# Side-chain changes in a minibinder against carbon monoxide dehydrogenase

The target is a bacterial carbon monoxide dehydrogenase, possibly a single domain of it.

Target sequence: MKIEGAHDIPAPRQKVWEAFLDPERLRQAIPGCEKLEALGNDEFRAVMKIGVAAIKGTFEGKVRLADQKAPDSYRLAVEGSGGPGFVRGDTMITLSDIEGGGTRVAYNADVQVGGLIAGVGQRMLGGVSKMMADQFFGRMSQLLQGQG

Starting minibinder: ERPRLFSLETAEQYISDLVDDVKANGESPEEGRILFEFLMSIWDAMGQSYEDYREYRAIFEEKLAALQ

Co-folded model of the target and the binder:
Amino acid sequence: MKIEGAHDIPAPRQKVWEAFLDPERLRQAIPGCEKLEALGNDEFRAVMKIGVAAIKGTFEGKVRLADQKAPDSYRLAVEGSGGPGFVRGDTMITLSDIEGGGTRVAYNADVQVGGLIAGVGQRMLGGVSKMMADQFFGRMSQLLQGQG
Amino acid sequence: ERPRLFSLETAEQYISDLVDDVKANGESPEEGRILFEFLMSIWDAMGQSYEDYREYRAIFEEKLAALQ
């Protein structure tokens, strides 16, 4: 499953780059992320909440940043698992300047799912993934404005 | 009043597709509820209200019961 998009952040490219590599800002920007623990070597342990009411659990995973070309591009490798199954993703992220002083962040992701999650249609997973990406970039933009 | 993440029609379609997948894959009602709660966790992270969750849960349970 392929997901791609772009988001404009009203901040200089270097500040955007630094924020995207900051674990605490990442934890705050990732929807549903309860913990994002640095493991060294640009790897992180992530814990996500599953369930809203009577059925609750966690989805645990690892995030690794690779092939960094600061402040232009990097890759984001994700893998995780929990009760509903597993997810594996590989995302290329590219930053470019935009006219007027902001930064365009473009992403291109390849996502694979298995277990019970694989039984959910790819259309639904693609749509939900796009919405999560939009939330992430929106939150990151707010954090970079220092508004809190 | 907050705007919904989706129209009710769109949310119902996602839920209906999920129930159809549960049937097509021979998954149990319990497995279906796990998948529903997974979907709702994602929507909750995006700002789904408890009232929307209750409405979607009721729709899901009604469609799930119709399979049995």

All structures and binding outcomes here come from a computational model, and none is measured.

## L35R

L35, on the binder's second helix, rests against target L116 and V120. Does arginine here make predicted binding stronger or weaker?

Weaker. The model cannot place this variant on the target with confidence. A likely reason is that a charged group is costly to bury between two nonpolar side chains. The starting sequence remains the working design.

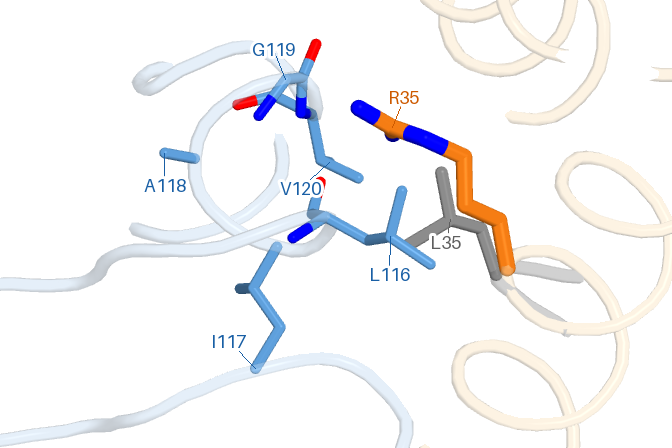
L35R laid onto the earlier design's pose, with the old side chain in gray, the new one in orange and target residues L116 to V120 in blue. Throughout, dashed lines are the polar contacts of just the one model drawn; the description keeps to bonds found in a majority of the models.

## E37D

Binder E37, on helix 2, hydrogen-bonds to the backbone of target V52 and touches target I55. Which is predicted to bind more strongly, E37D or the working design?

Neither; they look equivalent. Aspartate, one carbon shorter, keeps the charge and the I55 contact but loses the hydrogen bond, which suggests that the bond adds little in this design. E37 stays.

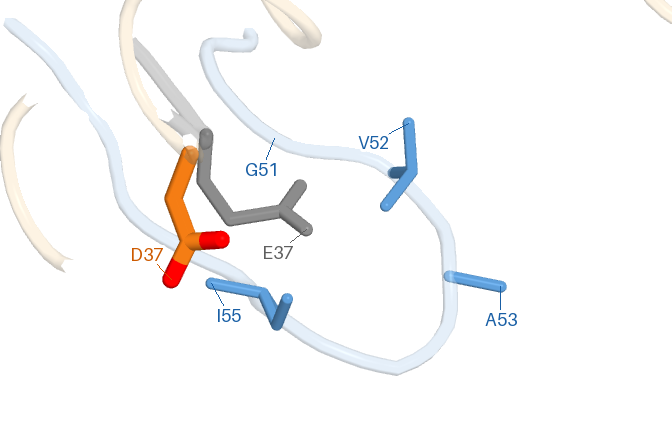
E37D beside target G51, V52, A53 and I55.

## E31M

E31, early in the binder's second helix, lies against target L116. Is methionine here good or bad for predicted binding?

Bad, and no reliable bound arrangement emerges. Methionine might seem a natural partner for leucine, and the contacts leave the result unexplained. Glutamate may simply suit a partly exposed position better. E31 is kept.

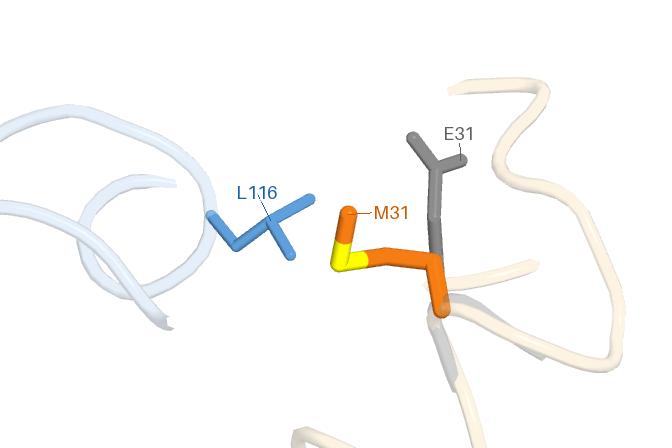
E31M laid onto the earlier design's pose, next to target L116.

## S41Y

On binder helix 2, S41 touches target I50 and hydrogen-bonds to the backbone of target G51. Pick the word for the S41Y variant's expected binding: stronger or weaker?

Weaker. Its position on the target becomes uncertain. Serine sits close to the target's main chain, where a tyrosine ring probably has too little room and could not make the same bond. S41 stays.

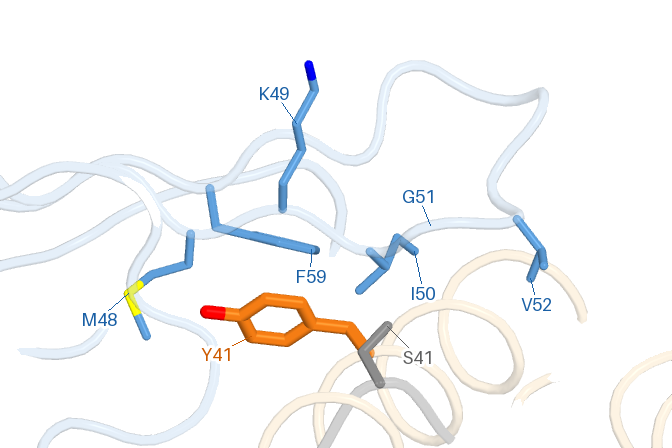
S41Y with target M48 to V52 and F59.

## F6I

F6, in the loop near the binder's N terminus, leans on M131 in a target helix. Rank F6I against the working design: which should bind more strongly?

The variant is predicted to be far stronger. Yet I6 only grazes M131. Binder L35 gains a contact with target I117, while binder E37 and S41 stop packing against target I50 and I55, E37 giving up I55 and S41 giving up I50. Removing the ring may let the binder settle differently, but these shifts do not explain so large a gain. F6I enters the working design.

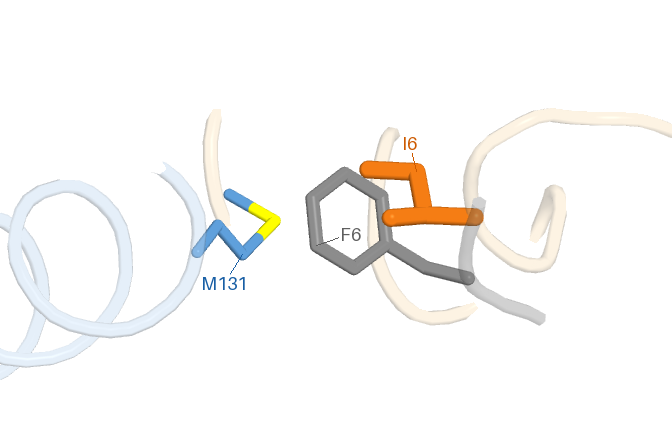
F6I next to target M131.

## E37D on the F6I background

With I6 in place, binder E37 lies against target K56. Is shortening it to aspartate good or bad for modelled binding?

Bad. D37 touches target I55 instead, and although two contacts appear elsewhere, the binder loses those from its E27, L35 and F38 to target L116, I117 and I50, respectively. Since the same change is neutral in the starting design, the value of glutamate's reach seems to depend on how the binder sits. E37 is retained.

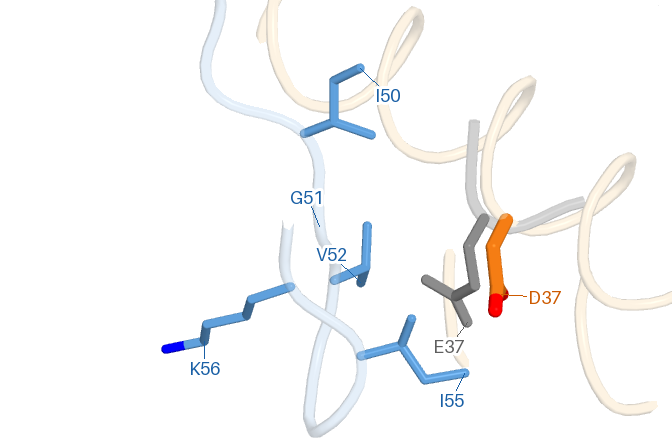
E37D with target I50, G51, V52, I55 and K56.

## Y53W

Y53, on the binder's third helix, meets V52 in a target loop. Is binding predicted to be stronger or weaker with tryptophan?

Much weaker. W53 makes no lasting contact with the target, and binder D44 also loses V52, among other shifts. The larger double ring probably cannot fit where tyrosine does, leaving that loop less well covered. Y53 stays.

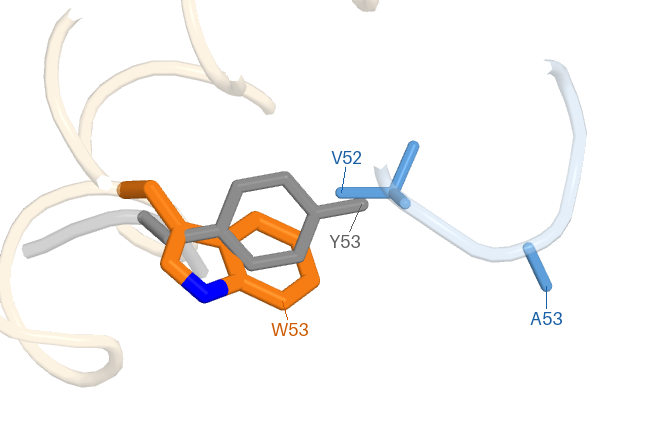
Y53W near target V52 and A53.

## E27R

E27, in the loop between the binder's first two helices, touches target L116. Which has the stronger computed binding, E27R or the working design?

The working design, which therefore stands. R27 forms a hydrogen bond to the L116 backbone, but binder D21 loses its bond to target G121, and binder F38 loses target I50. The new bond apparently does not repay the disturbance around it.

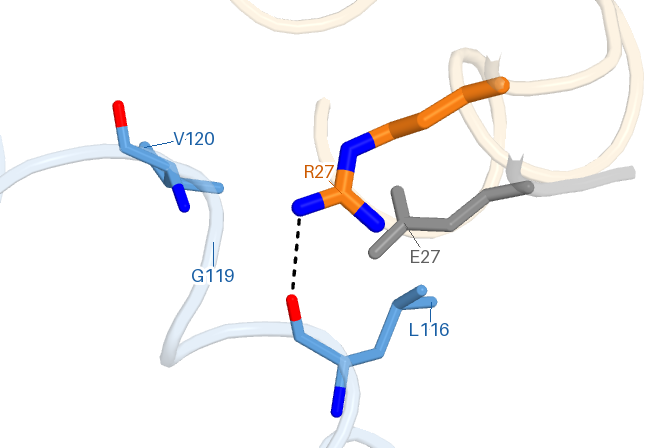
E27R with target L116, G119 and V120.

## E27F

This change replaces the same binder glutamate, beside target L116, with an aromatic ring. Good or bad for predicted binding?

Good. F27 covers both L116 and target G119, and binder N25 also comes to rest on G119. Glycine has no side chain, so it plausibly leaves a shallow surface on which a flat ring can lie. The working design becomes F6I+E27F.

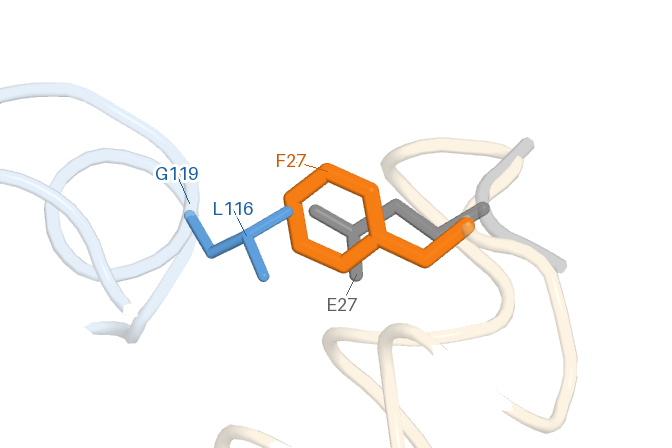
E27F beside target L116 and G119.

## L39F

L39, midway along binder helix 2, only brushes target V128. Stronger or weaker: what does the model predict for L39F?

Stronger. F39 reaches target V120, M124, L125 and V128, apparently filling a nonpolar hollow that leucine leaves open. Binder Q13 and Y14 gain contacts with target R123, and binder I42 with target M48, though binder L18 leaves M124. The working design is now F6I+E27F+L39F.

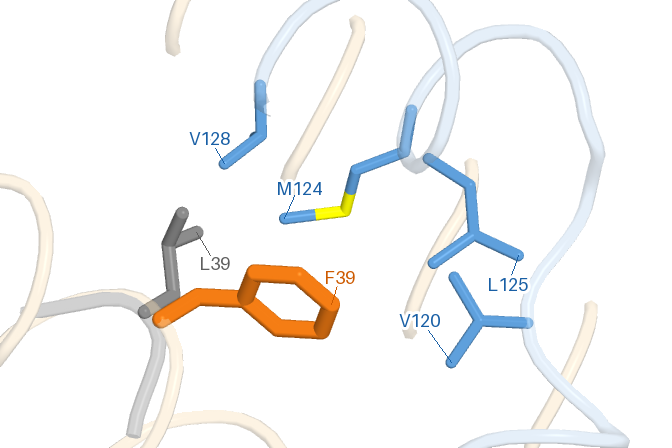
L39F with target V120, M124, L125 and V128.

## L35W

Binder L35, on helix 2, now nestles among target L116, I117 and V120. Between L35W and the working design, which is expected to bind more strongly?

The working design, by a wide margin. The model finds no convincing placement for the variant. Tryptophan and arginine differ in chemistry but are both larger than leucine, so limited space could account for both results. L35 is kept.

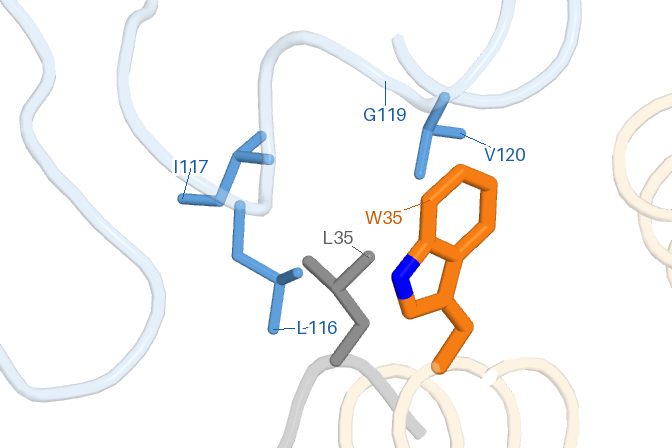
L35W with target L116, I117, G119 and V120.

## D21Y

D21, on binder helix 1, touches target G119 and V120 and hydrogen-bonds to the backbone of target G121. Is tyrosine here good or bad for computed binding?

Very bad. Y21 still touches G119 and V120, but bonds to the backbone of target L116 instead. Binder N25 loses its hydrogen bond to G119, binder F27 loses G119, and binder E31 loses L116. The bulky ring seems to unsettle a cluster that fits around the short aspartate. D21 stays.

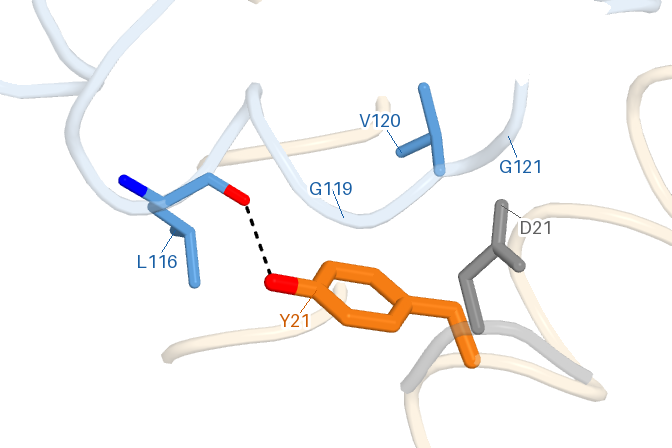
D21Y with target L116, G119, V120 and G121.

## F39V

Binder F39 spans target V120, M124, L125 and V128. Does the small, branched valine make predicted binding stronger or weaker?

Weaker. V39 reaches only M124, and binder Y14 loses target R123. Valine is nonpolar but probably too short to fill the hollow. F39 remains.

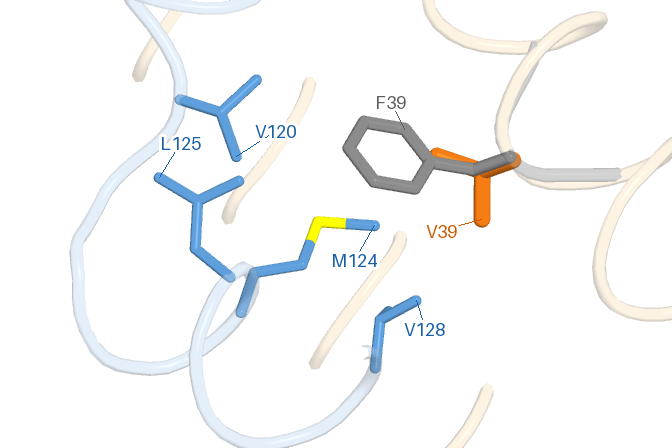
F39V with target V120, M124, L125 and V128.

## F39M

Here a long, flexible methionine replaces the binder ring that meets those same target residues. Which ranks higher for predicted binding, F39M or the working design?

The working design, so it keeps F39. Like valine, M39 touches only target M124, and the contact between binder Y14 and target R123 disappears. Length alone seems a poor substitute for the ring's broad, rigid face.

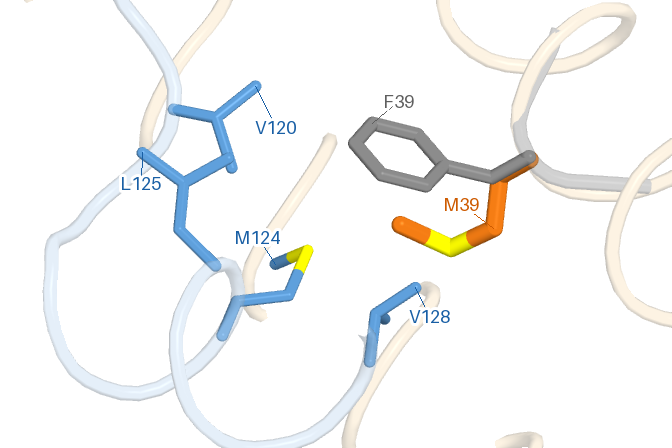
F39M alongside target V120, M124, L125 and V128.

## F39Q

This change puts glutamine, with its amide tip, where binder F39 touches target V120, M124, L125 and V128. Good or bad for expected binding?

Very bad. No dependable complex is predicted. Glutamine is close to methionine in size, so the larger loss probably reflects a polar group left without hydrogen-bond partners among nonpolar side chains. F39 stays.

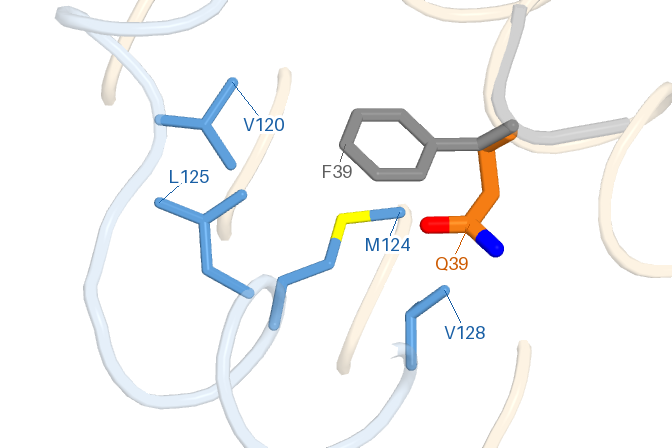
F39Q laid onto the earlier design's pose, with target V120, M124, L125 and V128.

## F38I

F38, on binder helix 2, sits among target M48, I50, F59, P84 and I117. With isoleucine, is modelled binding stronger or weaker?

Much weaker. I38 retains only P84. Binder L35 also loses target I117, and binder I42 loses target M48. The ring likely bridges the target's strands and the helix bearing I117, a gap too wide for isoleucine. F38 is kept.

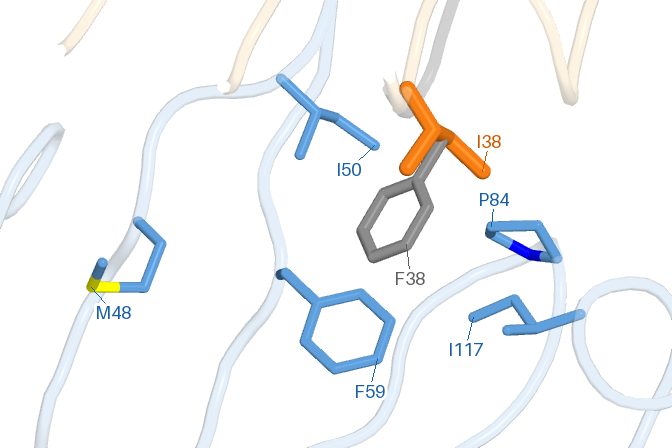
F38I with target M48, I50, F59, P84 and I117.

## F6I+E27F+L39F

The best design of the series carries F6I+E27F+L39F. Its interface is modelled with confidence, and it is predicted to bind far more strongly than the start.

Final sequence: ERPRLISLETAEQYISDLVDDVKANGFSPEEGRILFEFFMSIWDAMGQSYEDYREYRAIFEEKLAALQ

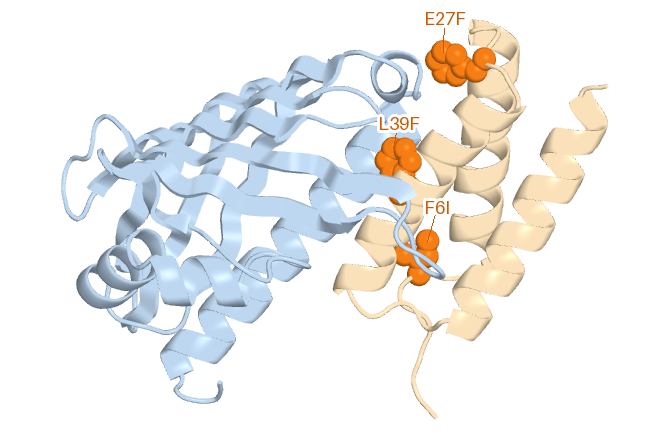
The whole final complex, with the target in pale blue, the binder in pale orange and the side chains from F6I+E27F+L39F as orange spheres.

## What this target wants from a binder

The predictions favor a closely fitted nonpolar face on binder helix 2. Phenylalanine at 38 reaches target M48, I50 and F59, phenylalanine at 39 covers target V120, M124, L125 and V128, and leucine at 35 fits beside target L116 and I117. In the binder's loops, they favor phenylalanine at 27, over target L116 and G119, and isoleucine at 6, near target M131, though the reason for the latter is unclear.

Around this core, the model prefers short polar side chains against the target's backbone, with binder D21 bonding to target G121 and binder S41 to target G51. It also favors keeping binder E31, E37 and Y53.

The predictions argue against added bulk at binder positions 21, 35, 41 and 53, arginine at 27 or 35, and removing the ring at 38 or 39. A polar replacement at 39 is expected to be especially costly.